Fitting a nanobody to a SWIM-type domain-containing protein

A helical surface that mixes hydrophobic side chains with lysines and glutamates poses a double problem: a binder must cover the nonpolar groups while leaving the charges paired or in water. The target here, a SWIM-type domain-containing protein from Ignisphaera aggregans (possibly one domain of it), presented such a surface. All structures and effects on binding were computed rather than measured.

Target sequence: MEYLCREQILQKFTGYDKIEEALNSKRFIVIKCREFKFYVFKGLKRDYIVAPCRFCTCDDFVINYLSRKRENPCYHVVGFKIAEKVNKVVELEVDSKILAKIVEEIVYEGFSSTLRKLLKVHQP

Starting nanobody: QVQLQESGGGLVQAGDSLRLSCAASGRTSSIFEMGWFRQAPGKEREFVAGIIVSFGYPHYADFVKGRFTISRDNVKNTVYLQMNSLKPEDTAVYYCAADGLDSFGNSEDYYDYWGQGTQVTVSS

Modelled complex:
Amino acid sequence: MEYLCREQILQKFTGYDKIEEALNSKRFIVIKCREFKFYVFKGLKRDYIVAPCRFCTCDDFVINYLSRKRENPCYHVVGFKIAEKVNKVVELEVDSKILAKIVEEIVYEGFSSTLRKLLKVHQP
Amino acid sequence: QVQLQESGGGLVQAGDSLRLSCAASGRTSSIFEMGWFRQAPGKEREFVAGIIVSFGYPHYADFVKGRFTISRDNVKNTVYLQMNSLKPEDTAVYYCAADGLDSFGNSEDYYDYWGQGTQVTVSS
Repeated sequence: MEYLCREQILQKFTGYDKIEEALNSKRFIVIKCREFKFYVFKGLKRDYIVAPCRFCTCDDFVINYLSRKRENPCYHVVGFKIAEKVNKVVELEVDSKILAKIVEEIVYEGFSSTLRKLLKVHQP
Repeated sequence: QVQLQESGGGLVQAGDSLRLSCAASGRTSSIFEMGWFRQAPGKEREFVAGIIVSFGYPHYADFVKGRFTISRDNVKNTVYLQMNSLKPEDTAVYYCAADGLDSFGNSEDYYDYWGQGTQVTVSS
């Protein structure tokens, strides 16, 4: 996948207000399982699997960026780079069984209730 | 390709304020973040504060505790560190640093460009 956090894209990018809201609402999640890092953007009603600066499973990325050739990617791919830089990524450590359940929920239901339960326990 | 020039250091008394400036020149469009590190004698260089150039989002090391504020002037390609309520423990060489688009994290290992440093000395 092409690296999307390039100079030309970032100079014209207009999603920073959305990124700021997402940072303040702690929507950028990394789930660690052994040596794997799995990145999830936590939406209000839908969750997205993200490879930072590479791709996102959201409709804005798939339809508007990939299919319709919009110049800029969704704000989720750019937002994760910013979130990691400013130390506002929420980290969870889980075993493989729980990771598989979260992935299954996101893929089949668009939303992980397991992720939300973990975030309530992890975030005081 | 990017040059950083600090100014504003000096000798002050505890409780005083100083404002550091860092002017960037050269290929400034490649800069993702500008910020400040400091190094006291015999200690490792440590992160102080940074600002994401594209939308002015600041972040700070924990020891700052609201005493320092980072800001930027987009027209001049300059960032400022306003340091208030200075303590003798703040005595250090302060370095401006810039992080490129391919870098990740806030460790000094991820910053591509460095200024020469400006001495800040805070006496009792």

Residues are numbered sequentially along each chain, without an antibody numbering scheme. In the nanobody's first binding loop, CDR1, R27 paired with target E7, and F32 lay against target L10, K81, I82 and K85. CDR2 covered target Y16, E20, L23, I82 and V86. Binder E33 in CDR1 and D99 in CDR3 both formed salt bridges with target K85.

The first variant carried L101A in CDR3. The leucine had rested on target R6, E7 and L10, with its backbone hydrogen-bonded to target Y3 and K81. The substitution was predicted to be beneficial and was kept. Alanine only grazed target Y3, but binder S103 gained a backbone hydrogen bond to that residue, and binder F104 reached target Y39 and P52. The smaller side chain may have let the loop settle differently.

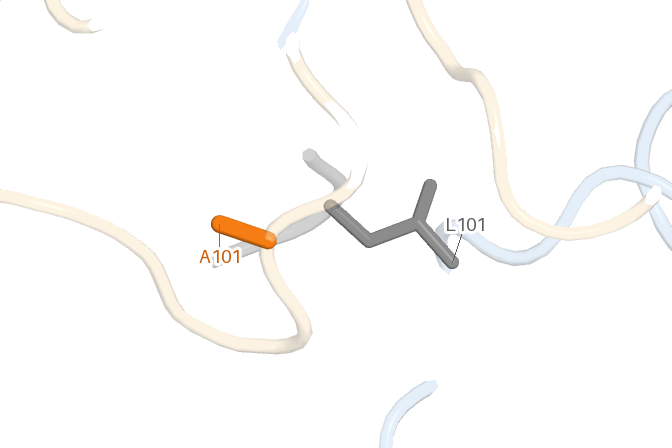
L101A, with the old binder laid onto the new pose; close-ups show old side chains in gray, new ones in orange and any target residues in blue. Dashes in these pictures mark polar contacts in a single prediction; only those that persist from model to model count as bonds in the text.

I31V/I52T/F55A altered CDR1 and CDR2. I31 had no stable contact, whereas I52 touched target I82, K85 and V86, and F55 covered target Y16, E20 and I82. The combination was expected to reduce affinity greatly, and L101A remained the best design so far. No reliable binding pose emerged. Loss of hydrophobic bulk in CDR2 was a plausible cause, although no substitution was tested separately.

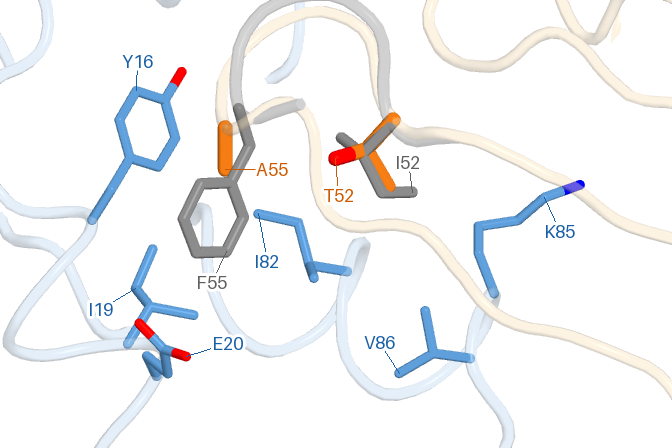
F55A and I52T laid onto the earlier pose, with target Y16, I19, E20, I82, K85 and V86.

Y111F removed the hydroxyl from a CDR3 tyrosine that only brushed target K85. It was predicted to be strongly deleterious and was set aside. The variant could not be placed on the target with confidence, a result that so marginal a contact did not explain.

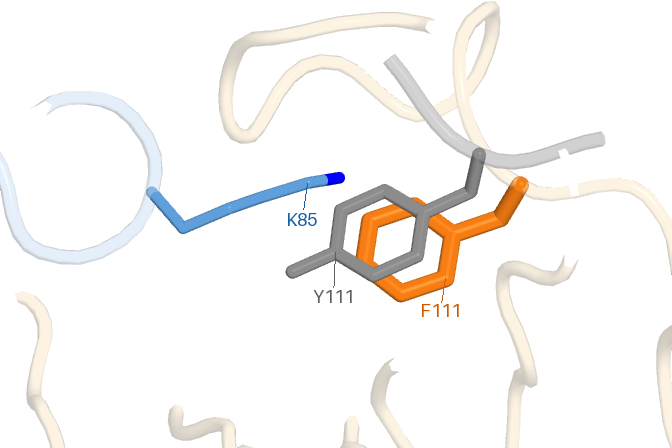
Y111F beside target K85.

In S29A/S30T/Y57L, the two CDR1 serines had lightly touched target E7, while Y57 in CDR2 had lain across target E20, L23 and V86 and hydrogen-bonded to K88. A large reduction in affinity was expected, and the variant was dropped. Its pose was uncertain. Leucine lacks tyrosine's reach and hydroxyl, which may have mattered, though the serine substitutions could also have contributed.

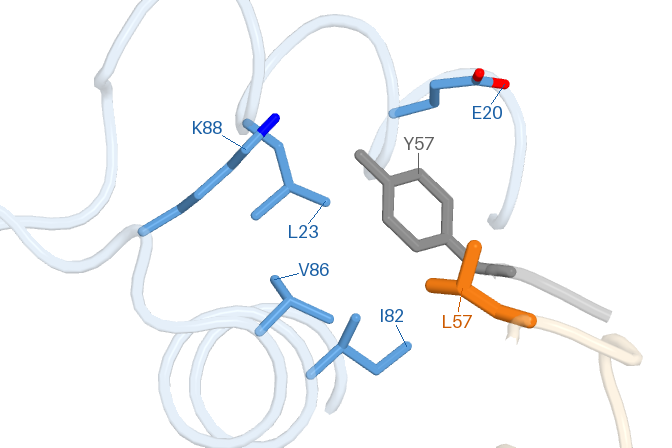
Y57L among target E20, L23, I82, V86 and K88.

E108Q/Y111F neutralized a CDR3 glutamate with no lasting target contact and again changed the tyrosine near target K85. This pair was predicted to be highly deleterious and was not kept. As with Y111F alone, no dependable pose was found, so removing the charge offered no evident rescue.

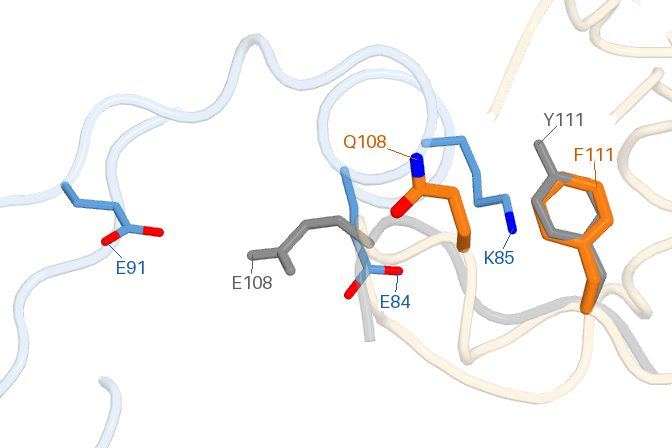
E108Q and Y111F laid onto the earlier pose, with target E84, K85 and E91.

S103D/Y111F combined the same tyrosine substitution with a change at S103, whose backbone had hydrogen-bonded to target Y3 and K81. The pair was expected to enhance affinity and joined L101A in the best design so far. D103 only skimmed target Y3 and K81, F111 stayed at the edge of target K85, and binder I52 lost contact with that lysine. Comparison with Y111F alone credited the aspartate in this background. Attraction to target K81 was a possible reason, but no salt bridge appeared.

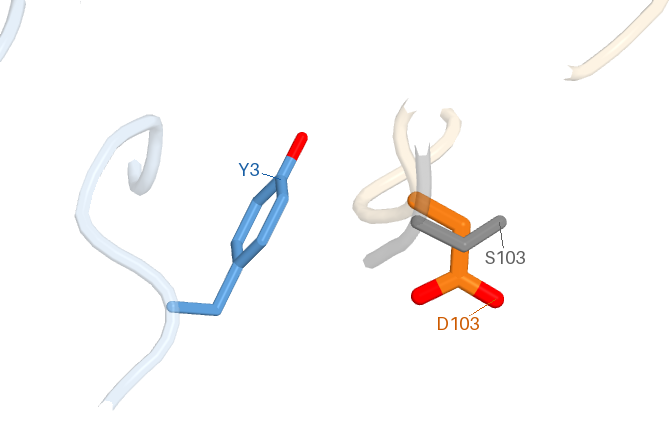
S103D near target Y3.

E108Q/Y110D changed two CDR3 residues: E108 now grazed target E84 and K85, and the Y110 backbone hydrogen-bonded to K85. Predicted to be strongly deleterious, the variant was discarded. Q108 made faint contact with target K85 and N87, D110 had no steady partner, and binder A101 lost a backbone bond to target K81. The loop may have shifted, but neither substitution could be blamed individually.

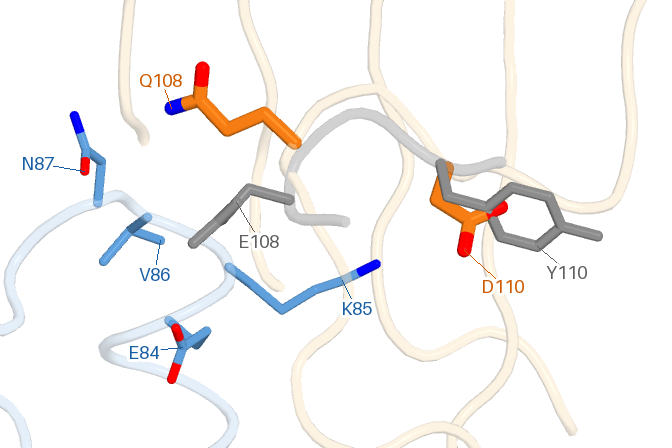
E108Q and Y110D with target E84, K85, V86 and N87.

D99E/D103S/F104T also lay within CDR3. D99 had paired with target K85, D103 had skimmed target Y3 and K81, and F104 had nestled among target Y39, P52, F80, K81 and E84. The set was expected to reduce affinity and was not adopted. E99 bridged both target K81 and K85, and S103 regained its backbone bond to target Y3, but T104 scarcely reached target R54. The added polar contacts apparently did not compensate for losing the ring, the charge at position 103, or both.

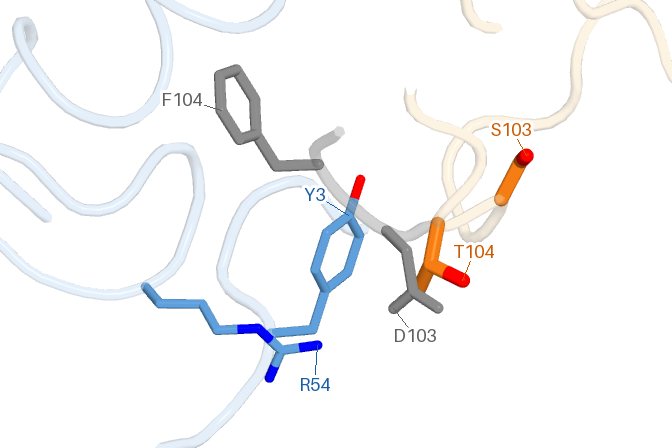
F104T and D103S with target Y3 and R54, the old binder laid onto the new pose.

F32L replaced the CDR1 ring seated against target L10, K81, I82 and K85. This single substitution was predicted to be severely deleterious, so phenylalanine stayed. No trustworthy pose was obtained. Hydrophobicity alone seemed insufficient here, perhaps because a branched leucine could not fill the space occupied by a broad, flat ring.

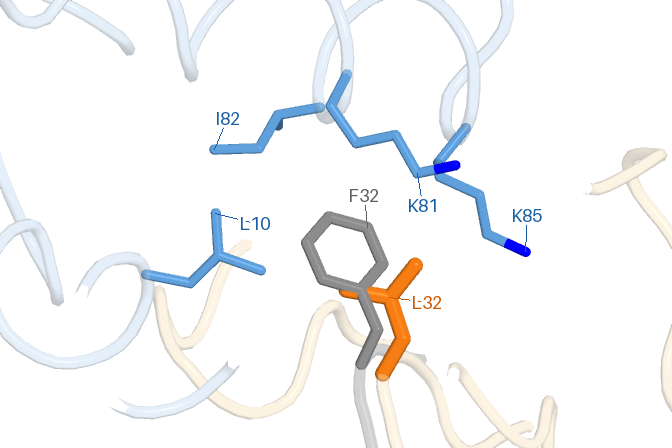
F32L with target L10, K81, I82 and K85.

F55I/Y57A/F104K exchanged three aromatic residues. F55 had touched target Y16, E20 and I82, Y57 had covered target E20, L23 and V86, and F104 had occupied the patch around target F80 and K81. Affinity was expected to fall sharply, and the variant was rejected. The nanobody took a different pose, with I55 grazing target I63, A57 unengaged, and K104 contacting target K12, F13, Y16 and Y75. Together, the rings probably helped to fix the original orientation.

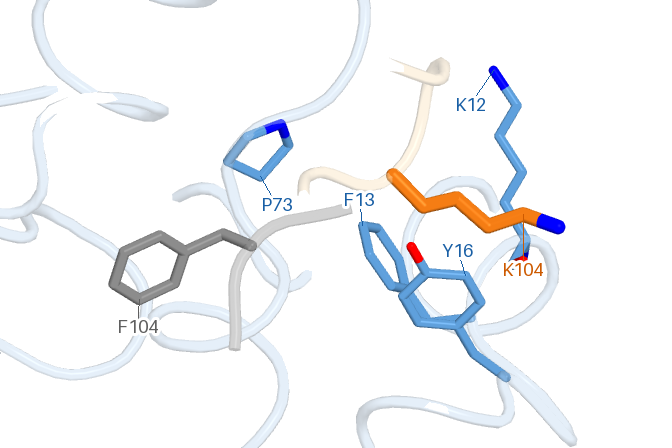
F104K with target K12, F13, Y16 and P73, the old binder laid onto the new pose.

E33D/S54Y/Y110D spanned all three loops. E33 had formed a salt bridge with target K85, S54 a hydrogen bond with target Y16, and Y110 a backbone bond with target K85. The variant was predicted to be beneficial and became the best design so far. D33 and D110 preserved the bonds to the lysine, while Y54 spread over target L10, Q11 and Y16. Binder S29 and Y57 gained hydrogen bonds to target Q11 and N24, respectively, although binder F32 lost contact with target K81 and K85. Tyrosine's larger surface offered the most visible explanation, but its effect was not isolated.

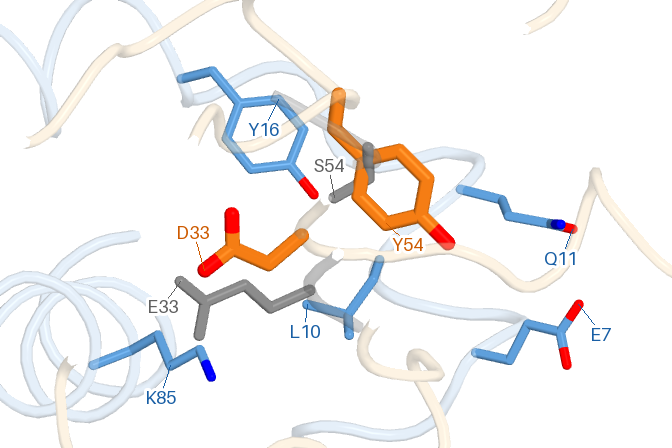
S54Y and E33D with target E7, L10, Q11, Y16 and K85.

Y54S/D103S/F104D restored two serines and introduced an aspartate. Y54 had covered target L10, Q11 and Y16, D103 now lacked a steady contact, and F104 had moved against target L10, K81 and K85. These substitutions were expected to reduce affinity substantially and were not retained. S54 touched and hydrogen-bonded to target Y16, the S103 backbone bonded to target K81, and D104 found no stable partner. Nonpolar coverage seemed more valuable than an acid at position 104, despite the nearby lysines.

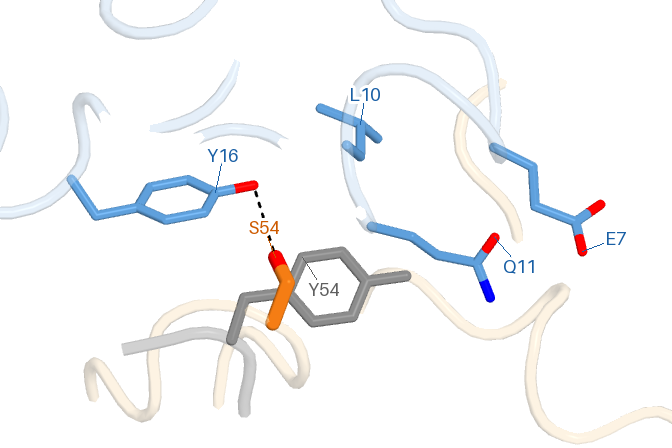
Y54S with target E7, L10, Q11 and Y16.

In S30T/A101G/F104L, S30 had brushed target E7 and Q11, A101 had rested on target E7, and F104 had contacted target L10, K81 and K85. The predicted effect was strongly deleterious, leaving the best design so far unchanged. T30 grazed target E7, the G101 backbone bonded to target K81, and L104 lay against target K81 and E84. Binder R27 lost its salt bridge to target E7. A more flexible loop with a smaller hydrophobic anchor may have altered how the nanobody sat.

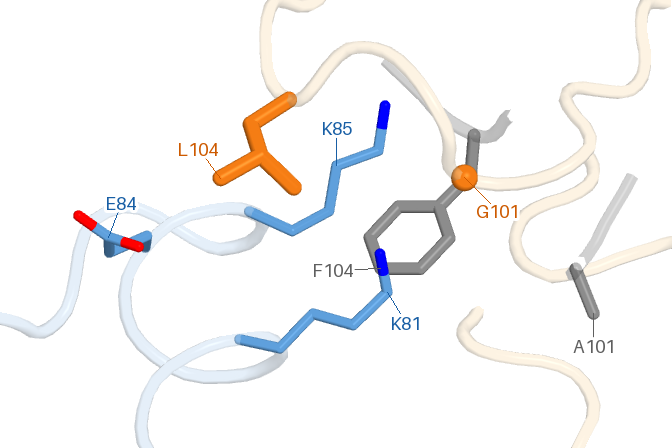
F104L and A101G with target K81, E84 and K85, the old binder laid onto the new pose.

R27H/S107W replaced the arginine paired with target E7 and a CDR3 serine whose backbone bonded to target K85. The pair was expected to reduce affinity greatly and was left out. H27 made a hydrogen bond to target E7 in place of the salt bridge, and W107 had no persistent contact. Histidine's shorter, mostly neutral side chain and tryptophan's bulk could each have contributed.

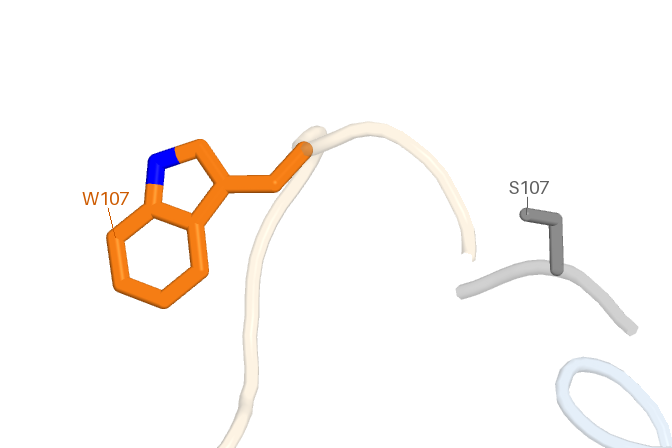
S107W, with the old binder laid onto the new pose.

S29F/F32L/A101L changed a serine bonded through its backbone to target Q11, the ring on target L10 and I82, and the alanine against target E7. It was predicted to be highly deleterious and was not carried forward. No convincing pose emerged. This agreed with the earlier preferences for F32 and A101, while leaving the effect of S29F unknown.

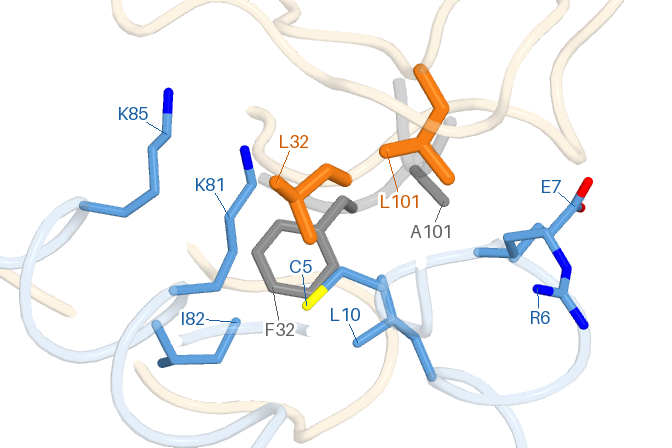
F32L and A101L with target C5, R6, E7, L10, K81, I82 and K85.

The best design overall carried E33D/S54Y/L101A/S103D/Y110D/Y111F. Its interface was modelled with confidence, and the substitutions together were expected to enhance affinity greatly over the starting nanobody.

Final sequence: QVQLQESGGGLVQAGDSLRLSCAASGRTSSIFDMGWFRQAPGKEREFVAGIIVYFGYPHYADFVKGRFTISRDNVKNTVYLQMNSLKPEDTAVYYCAADGADDFGNSEDDFDYWGQGTQVTVSS

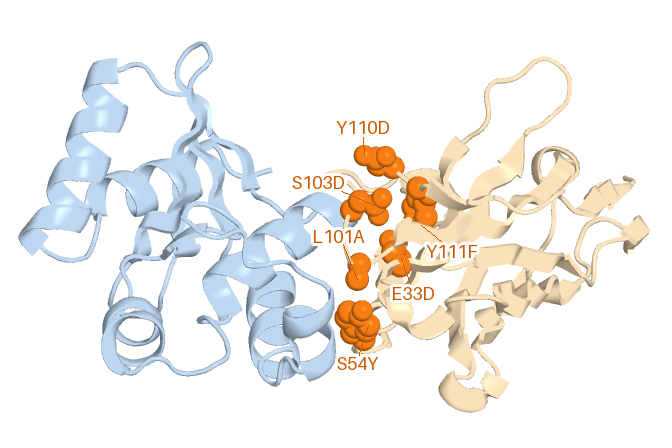
The final complex, with the target pale blue, the binder pale orange and side chains that differ from the start as orange spheres.

The predictions favored aromatic side chains at binder positions 32, 54, 55, 57 and 104, covering target L10, Y16, L23, I82, V86 and the neighboring lysines; only F32 was tested alone. Around these rings, the preferred design paired binder R27 with target E7 and surrounded target K85 with acids at binder positions 33 and 99 and backbone hydrogen bonds from 107, 108 and 110. Alanine was favored over leucine at binder position 101, and aspartate at 103 when F111 was present. The predictions argued against sets that shrank the interface rings, replaced them with polar groups, or combined loss of R27 with bulk at 107. Y110D and Y111F each appeared in both favored and disfavored variants, so neither could be recommended apart from its accompanying substitutions.